# Side-chain choices in a minibinder for 2-iminobutanoate/2-iminopropanoate deaminase

The target was 2-iminobutanoate/2-iminopropanoate deaminase, an enzyme that hydrolyses reactive intermediates of amino acid metabolism. The site was a mostly helical surface with adjoining loops, and the binder was an 83-residue protein that faced it with a β-sheet.

Target sequence: MTQRRVILSGSTFEEQIGYARAVVDGDRVYVSGTTGFDYTAMTISDDVVEQAEQCLRNIEAALAEAGCTFDDVVRVRYLLPDRADFEPCWPVLRRRFGTVRPAATMLECGLADPRMKIEIEVDARRTAG

Starting binder: SRAEEMLDEIRERYQDADPDDLEINEGEPDVYPFQDEEDDRDYTLYVETFRNEMTGPLYVYYNLIYRGDDGRTETASLLLRAR

Backbone model:
């Protein structure tokens, strides 16, 4: 019941509004909404397919810190300002989710930064260690 | 890693590929199994070319799948945007 830890990225946003990159609570892992920003290059692509690929790379890193892979994902949410951008991303999404097949929701909604064309949120379940 | 080195070589070789030489196969990737002589691992390279609009960019998506040292399936990927 009280087995809870947070995974932080060290961003100032985490302290300013009190959120974590991910939360591990028992066998459940909740990864915060993740955009396609490339923190190594400090850039973001203007292309939604490239943003989706980068989102998934960023999510993979957060899952790995929690001891998970994409095979552990049970729920995914896609947030896009323009719903027409969703289908173009399907080959990239299928590569990561096509076997595990998480429950999915897609929403058309504004995002915090106007450069962001897609944000992805996942929940995972850890295999007991 | 060796997988990332292979993808870097693919990037160097194909990053300037002529879009007219690419054939769309979305949903039906080309599949190339092989064994790397340097690390003796079995790899499978998946190559998927797709386009969303007739006037939009072509994408070539490389996914290299192998079994890691801990026995788990590992994936390394490269997405190239042509034009």
């Amino acid at each position: 019941m009280t087995q809870r830890r947070v995974i932080l990225s060290g961003s100032t946003f985490e302290e300013q509004i009190g959120y974590a990159r991910a939360v591990v609570d028992g066998d459940r892992v909740y990864v915060s909404g993740t955009t396609g920003f490339d923190y190594t290059a400090m850039t973001i692509s203007d292309d939604v397919v490239e943003q989706a690929e980068q989102c998934l790379r960023n999510i993979e890193a957060a899952l790995a810190e929690a001891g998970c892979t994409f095979d552990d994902v049970v729920r995914v949410r896609y947030l896009l300002p323009d719903r027409a951008d969703f289908e173009p991303c399907w080959p990239v999404l299928r590569r990561r989710f096509g076997t595990v097949r998480p429950a999915a929701t897609m929403l058309e909604c504004g995002l915090a930064d106007p450069r962001m064309k897609i944000e992805i949120e996942v929940d995972a379940r850890r295999t007991a260690g | 890693s060796r997988a990332e080195e292979m993808l870097d070589e693919i990037r160097e070789r194909y990053q300037d590929a002529d879009p007219d030489d690419l054939e769309i196969n979305e949903g039906e990737p080309d599949v190339y199994p092989f064994q790397d002589e340097e690390d003796d691992r079995d790899y499978t390279l998946y190559v998927e070319t797709f386009r969303n609009e007739m006037t939009g960019p072509l994408y070539v998506y490389y996914n290299l799948i192998y079994r890691g040292d801990d026995g788990r399936t590992e994936t390394a990927s490269l997405l190239l945007r042509a034009r």

All structures were computed, and every effect came from comparing predicted interfaces, not from measurement. Substitutions always refer to the binder. Each variant was built on and compared with the baseline, meaning the best design up to that point.

## The central helices and the acidic edge

The first variant, p.Tyr61Lys, replaced a tyrosine on strand 3 that hydrogen-bonded to the target's Glu53 and Arg96 and lay against its Val92 and Arg95. It ranked far lower, and the binder could no longer be placed reliably. Lysine probably lacked the ring's broad packing surface, and it would have brought positive charge close to the target's arginines.

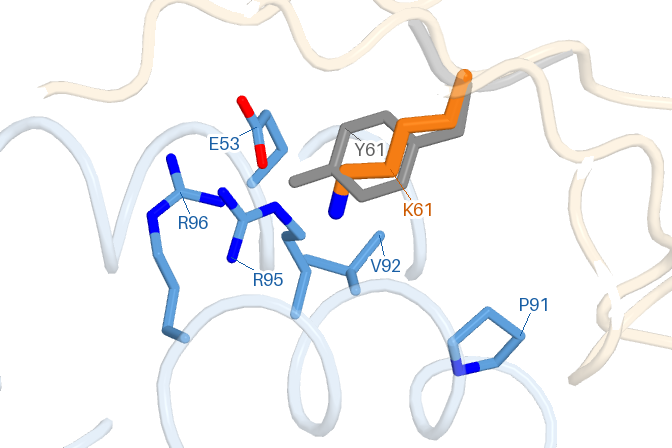
Close-up of p.Tyr61Lys laid onto the baseline pose, with the old side chain gray, the new one orange, and target residues including Glu53, Arg95 and Arg96 blue. Here and below, any dashes link polar atoms that lie close in one sampled model; a bond that most other predictions lack is treated as absent in the text.

Next, p.Tyr59Gln was paired with p.Arg72Ala. Tyr59, also on strand 3, had hydrogen-bonded to target Asp47 and covered target Val49, while Arg72 on strand 4 only grazed target Thr69. The pair was predicted to be strongly deleterious, leaving the binding mode uncertain. Losing the better-connected tyrosine seemed the likelier cause, although the substitutions were not separated.

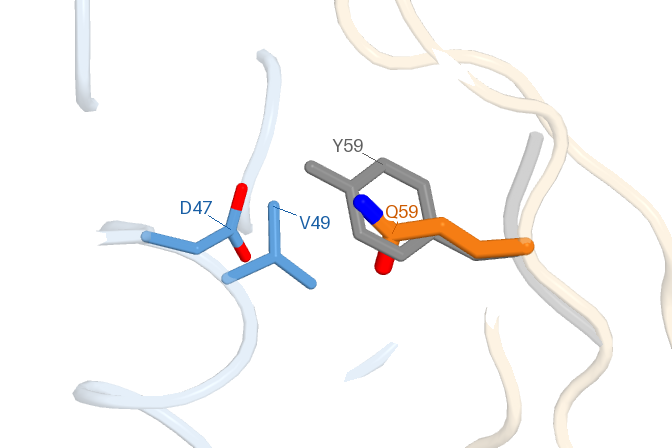
The p.Tyr59Gln substitution overlaid on the baseline pose, beside target Asp47 and Val49.

On strand 4, p.Arg81Tyr exchanged an arginine that formed salt bridges with the target's Asp46, Asp47 and Glu50. This was a much poorer predicted binder, with no dependable docking arrangement. A bulky, neutral ring presumably suited that cluster of carboxylates less well than a flexible cation.

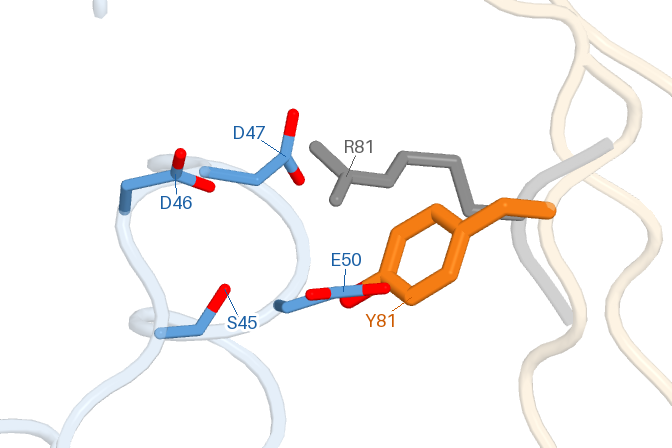
The p.Arg81Tyr substitution laid onto the baseline pose, near target Asp46, Asp47 and Glu50.

The substitutions p.Met54Lys, in a loop, and p.Ala82Tyr, on strand 4, changed residues that had no consistent contact with the target. The variant ranked higher, and both were carried forward. Neither new side chain engaged the target steadily, and binder Tyr61 lost its hydrogen bond to target Arg96, so the contacts did not explain the gain.

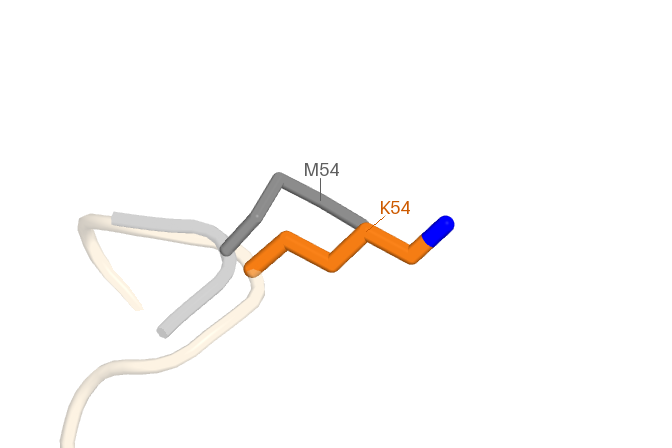
Close-up of p.Met54Lys, with no target residue near enough to be drawn.

Another variant combined p.Tyr61Leu with p.Arg81Tyr. In this baseline, Tyr61 hydrogen-bonded to the target's Glu53 and rested on its Pro91, Val92 and Arg95, while Arg81 paired with the target's Asp46 and Glu50. The combination was predicted to impair binding severely, and no reliable complex emerged. Because p.Arg81Tyr had already been very costly alone, this said little about leucine.

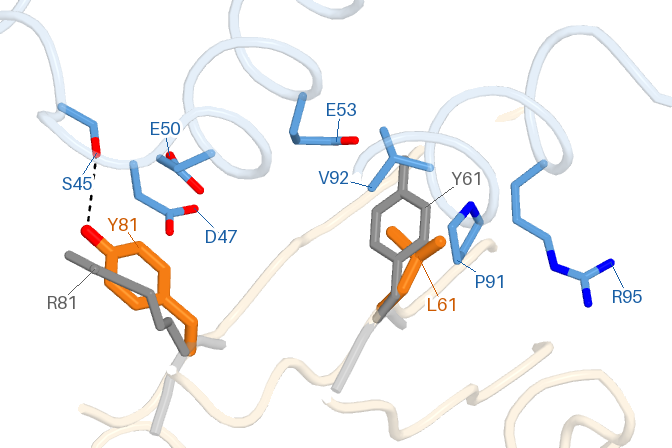
The p.Tyr61Leu and p.Arg81Tyr substitutions, with target residues including Asp47, Glu50, Glu53 and Arg95.

With p.Tyr46Phe and p.Tyr61Phe, two tyrosines gave up their hydroxyls. Tyr46 on strand 2 had leaned on target Arg95, and Tyr61 had hydrogen-bonded to target Glu53. The variant ranked lower. Phe61 preserved the ring packing but not the hydrogen bond, Phe46 made no lasting contact, and binder Arg72 gained a hydrogen bond to target Thr127. The missing bond to Glu53 was a plausible cause, though position 46 could have contributed.

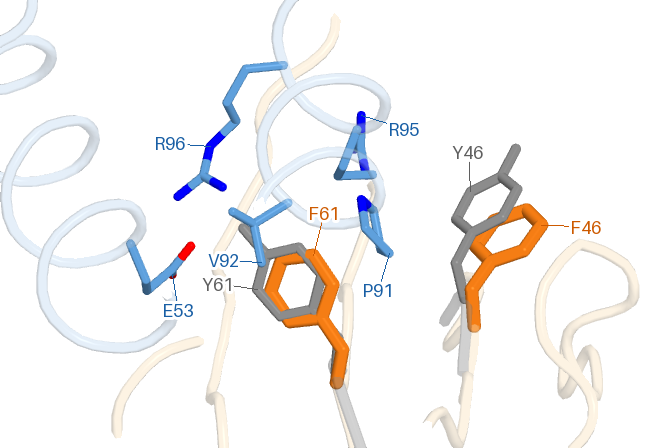
Close-up of p.Tyr61Phe and p.Tyr46Phe with target Glu53, Pro91, Val92, Arg95 and Arg96.

Then p.Tyr61Gln came with p.Arg72His. Tyr61 had spanned the target's Glu53 and the helix bearing Val92, while Arg72 now touched target Thr69 and formed a salt bridge with target Asp72. The predicted effect was strongly deleterious, and the binder's placement became uncertain. Glutamine could offer hydrogen bonds but probably not the ring's packing, although the loss of Arg72 confounded that reading.

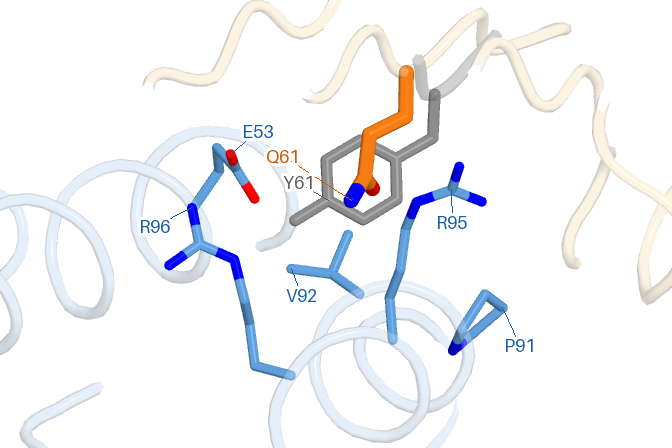
The p.Tyr61Gln substitution among target Glu53, Pro91, Val92, Arg95 and Arg96.

## Charged patches around the site

The single substitution p.Arg81His altered the arginine that bridged to the target's Asp46 and Glu50. It was predicted to be neutral, and the baseline kept arginine. His81 stayed against target Asp47 and hydrogen-bonded to Glu50, while binder Arg83 took over the salt bridge to Asp46. This compensation may explain why the compact histidine was tolerated where tyrosine was not.

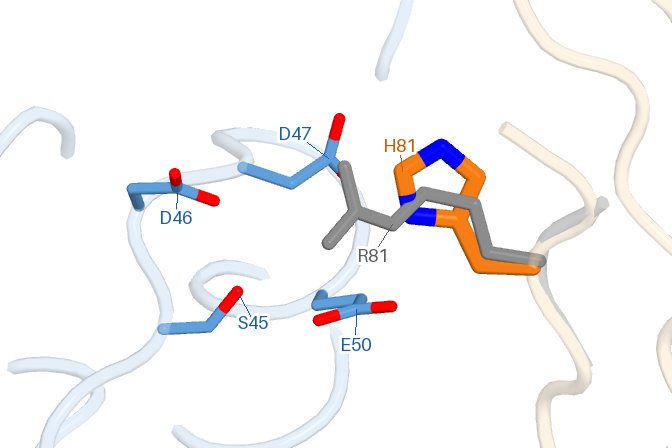
Close-up of p.Arg81His beside target Ser45, Asp46, Asp47 and Glu50.

In the next variant, p.Tyr46Glu replaced the ring lying against target Arg95, and p.Pro57Tyr replaced a strand 3 proline that only brushed target Asp47. The pair was predicted to be beneficial and entered the baseline. Glu46 formed a salt bridge with Arg95, whereas Tyr57 remained marginal. Binder Lys54 now reached the target's Asp82 and Asp85 through salt bridges and touched its Ala84, although binder Ser77 lost a hydrogen bond to target Glu53. Better charge pairing probably helped, but neither substitution could be credited alone.

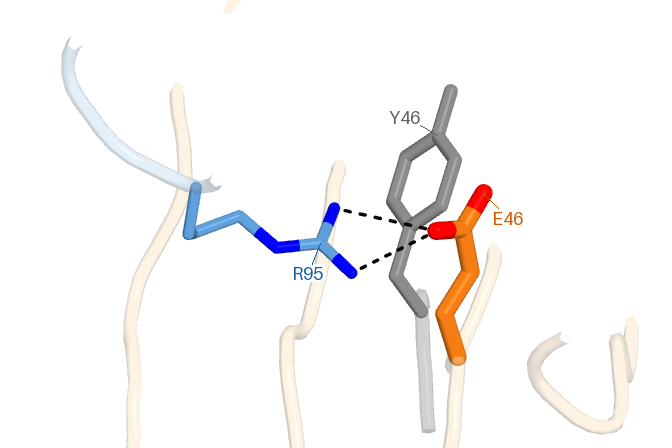
The p.Tyr46Glu substitution next to target Arg95.

The pairing of p.Phe50Lys and p.Lys54Phe changed a strand 2 ring seated on the target's Val49 and Pro91, along with the lysine that bridged to its Asp82 and Asp85. This variant ranked far lower and had no well-defined position on the target. Putting a charge on a nonpolar patch and removing one from an acidic patch could each have been responsible.

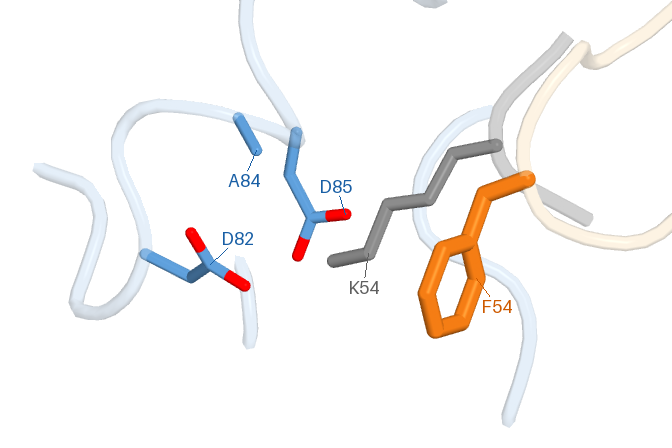
The p.Lys54Phe substitution overlaid on the baseline pose, with target Asp82, Ala84 and Asp85.

## The valine and proline surface and its neighbours

On its own, p.Tyr61Asn shortened the residue that hydrogen-bonded to the target's Glu53 and Arg96 and covered its Val92 and Arg95. The result was a poorer predicted binder. Asn61 only skimmed the target's Pro91, Val92 and Arg95, suggesting that it was too short to fill the space. Binder Arg81 also lost contact with target Asp47. New contacts from binder Glu48 to target Arg95, and from binder Asn52 to target Asp47 and Val49, may have softened the loss.

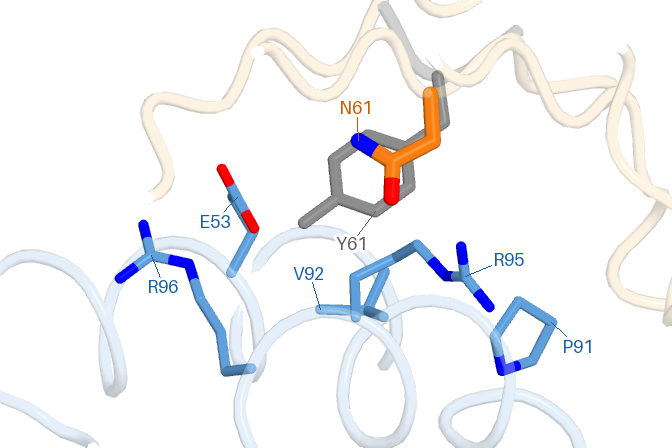
Close-up of p.Tyr61Asn with target Glu53, Pro91, Val92, Arg95 and Arg96.

Next came p.Phe50Leu with p.Ile65Tyr. Phe50 had rested on the target's Val49 and Pro91, while Ile65 on strand 3 scarcely reached target Arg95. Together they were predicted to impair binding greatly, and no trustworthy arrangement was found. Leucine may have offered too little flat surface, or the larger residue at position 65 may have crowded the interface.

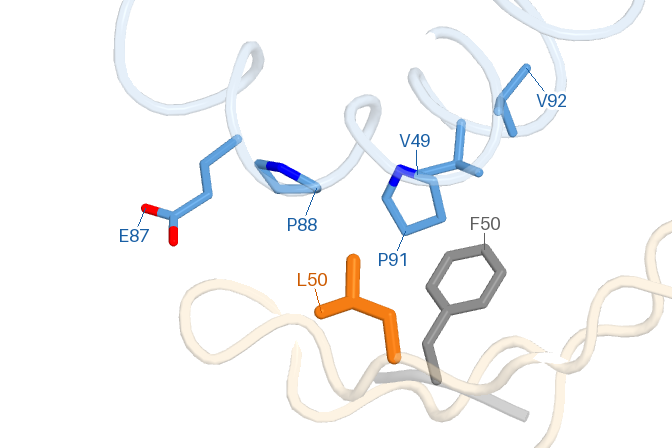
The p.Phe50Leu substitution near target Val49, Pro88, Pro91 and Val92.

Further along strand 2, p.Asn52Leu changed a residue in contact with target Pro88. It ranked lower. Leu52 still met Pro88, and binder Lys54 lost its contact with target Ala84. These small differences gave no clear explanation, but extra hydrophobicity here was not rewarded.

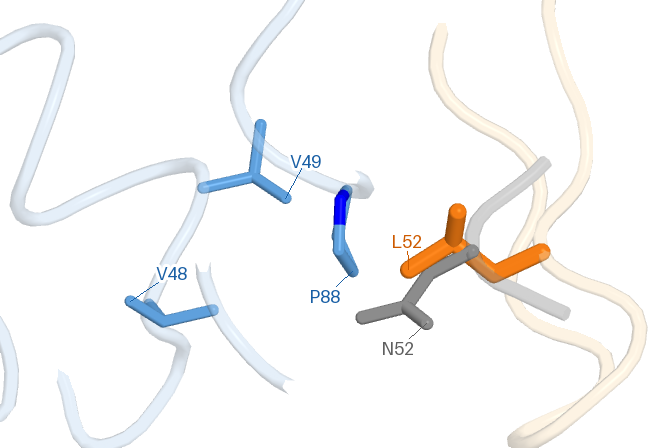
Close-up of p.Asn52Leu with target Val48, Val49 and Pro88.

The substitutions p.Phe50Arg and p.Tyr59Gln replaced rings that both touched target Val49, with Phe50 also meeting target Pro91 and Tyr59 hydrogen-bonding to target Asp47. A much poorer predicted binder resulted, with its orientation unresolved. Polar, flexible side chains likely covered this surface badly, though their separate costs were unknown.

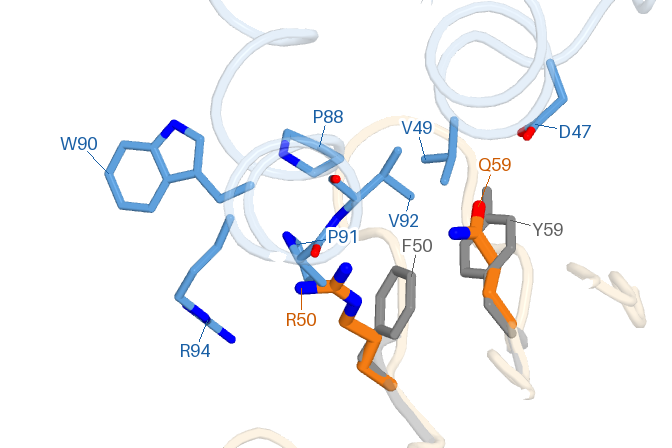
The p.Phe50Arg and p.Tyr59Gln substitutions laid onto the baseline pose, with target residues including Asp47, Val49 and Pro91.

The p.Arg81His substitution then recurred on the newer baseline, where Arg81 still paired with the target's Asp46 and Glu50. The ranking was essentially unchanged, and arginine stayed. Once more His81 hydrogen-bonded to Glu50 and binder Arg83 bridged to Asp46, supporting the idea that a neighbour could supply the charge.

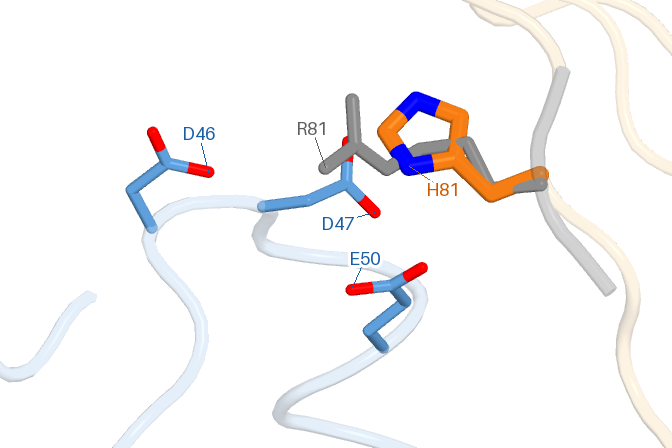
The p.Arg81His substitution with target Asp46, Asp47 and Glu50.

With p.Phe50Trp, a larger aromatic replaced the ring on the target's Val49 and Pro91. It was predicted to improve binding and was carried forward. Trp50 lay against the target's Pro91 and Val92 and hydrogen-bonded to the backbone of its Pro88. Binder Glu48 also gained contact with Pro91, while binder Lys54 lost touch with target Ala84. The indole probably helped by combining a broad nonpolar face with an NH donor that phenylalanine lacked.

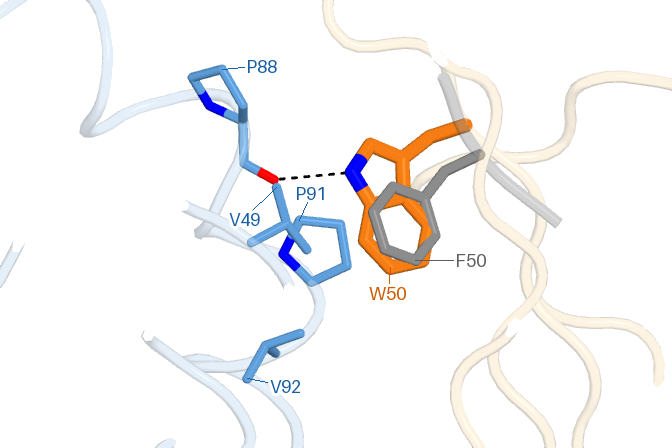
Close-up of p.Phe50Trp with target Val49, Pro88, Pro91 and Val92.

Another variant joined p.Glu46Trp to p.Trp50Ile. Glu46 no longer had a persistent target contact, whereas Trp50 engaged the target's Pro88, Pro91 and Val92. The pair was predicted to be highly deleterious, and the complex could not be modelled with confidence. Isoleucine could supply neither the flat face nor the hydrogen bond, a likely cause, although added bulk at position 46 could also have mattered.

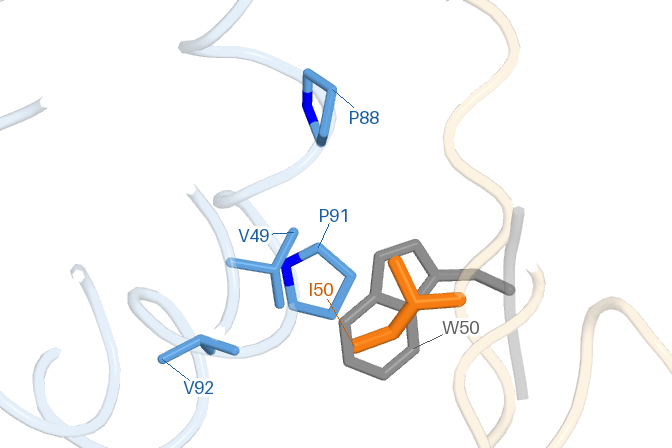
The p.Trp50Ile substitution beside target Val49, Pro88, Pro91 and Val92.

The combination of p.Trp50Ile and p.Tyr61Ala changed both rings lying over the target's Pro91 and Val92. Trp50 had also hydrogen-bonded to target Pro88, and Tyr61 to target Glu53 and Arg96. It ranked far lower. Ile50 retained only Pro91, and Ala61 only target Arg95. The binder's Glu26 and Glu48 came away from Pro91, and its Leu79 from target Val49. New contacts from binder Asn52 and Tyr57 around target Asp47 apparently could not offset a hollowed-out centre.

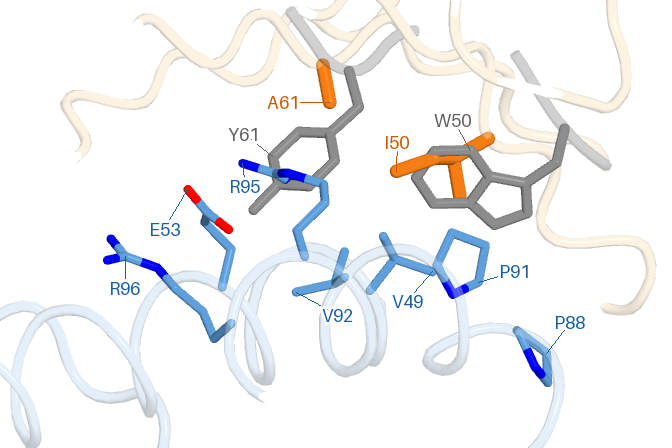
Close-up of p.Trp50Ile and p.Tyr61Ala with target residues including Glu53, Pro88, Pro91 and Arg95.

## The interface as a whole

The best design carried p.Tyr46Glu, p.Phe50Trp, p.Met54Lys, p.Pro57Tyr and p.Ala82Tyr. It ranked far higher than the starting binder, and its interface was predicted with confidence.

Final binder: SRAEEMLDEIRERYQDADPDDLEINEGEPDVYPFQDEEDDRDYTLEVETWRNEKTGYLYVYYNLIYRGDDGRTETASLLLRYR

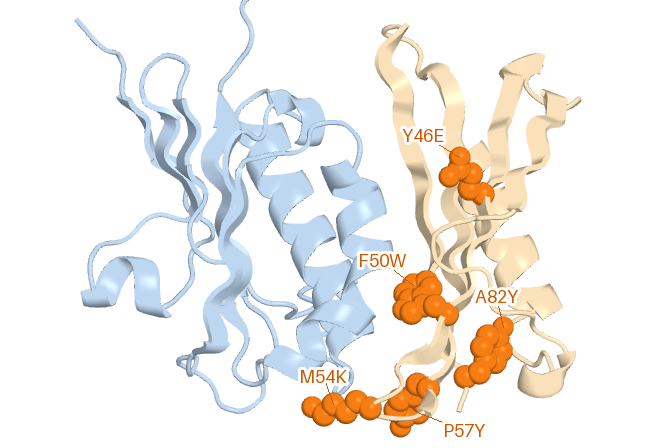
The whole final complex, with the target pale blue, the binder pale orange, and side chains that differ from the start as orange spheres.

The predictions favored a centre of aromatic residues that could both pack and hydrogen-bond: tryptophan at binder position 50, over the target's Pro88, Pro91 and Val92, and tyrosine at 61, reaching target Glu53. Binder Tyr59 appeared to play a similar role at the target's Asp47 and Val49, though it was only changed alongside other residues.

Around that centre, the predictions favored polar partners: arginine or histidine at binder position 81 for the target's Asp46, Asp47 and Glu50, and asparagine over leucine at 52. Lysine at 54, facing the target's Asp82 and Asp85, had support only from combined substitutions, as did binder Glu46, Tyr57 and Tyr82. The choices to avoid were tyrosine at 81 and smaller or charged replacements for the central rings.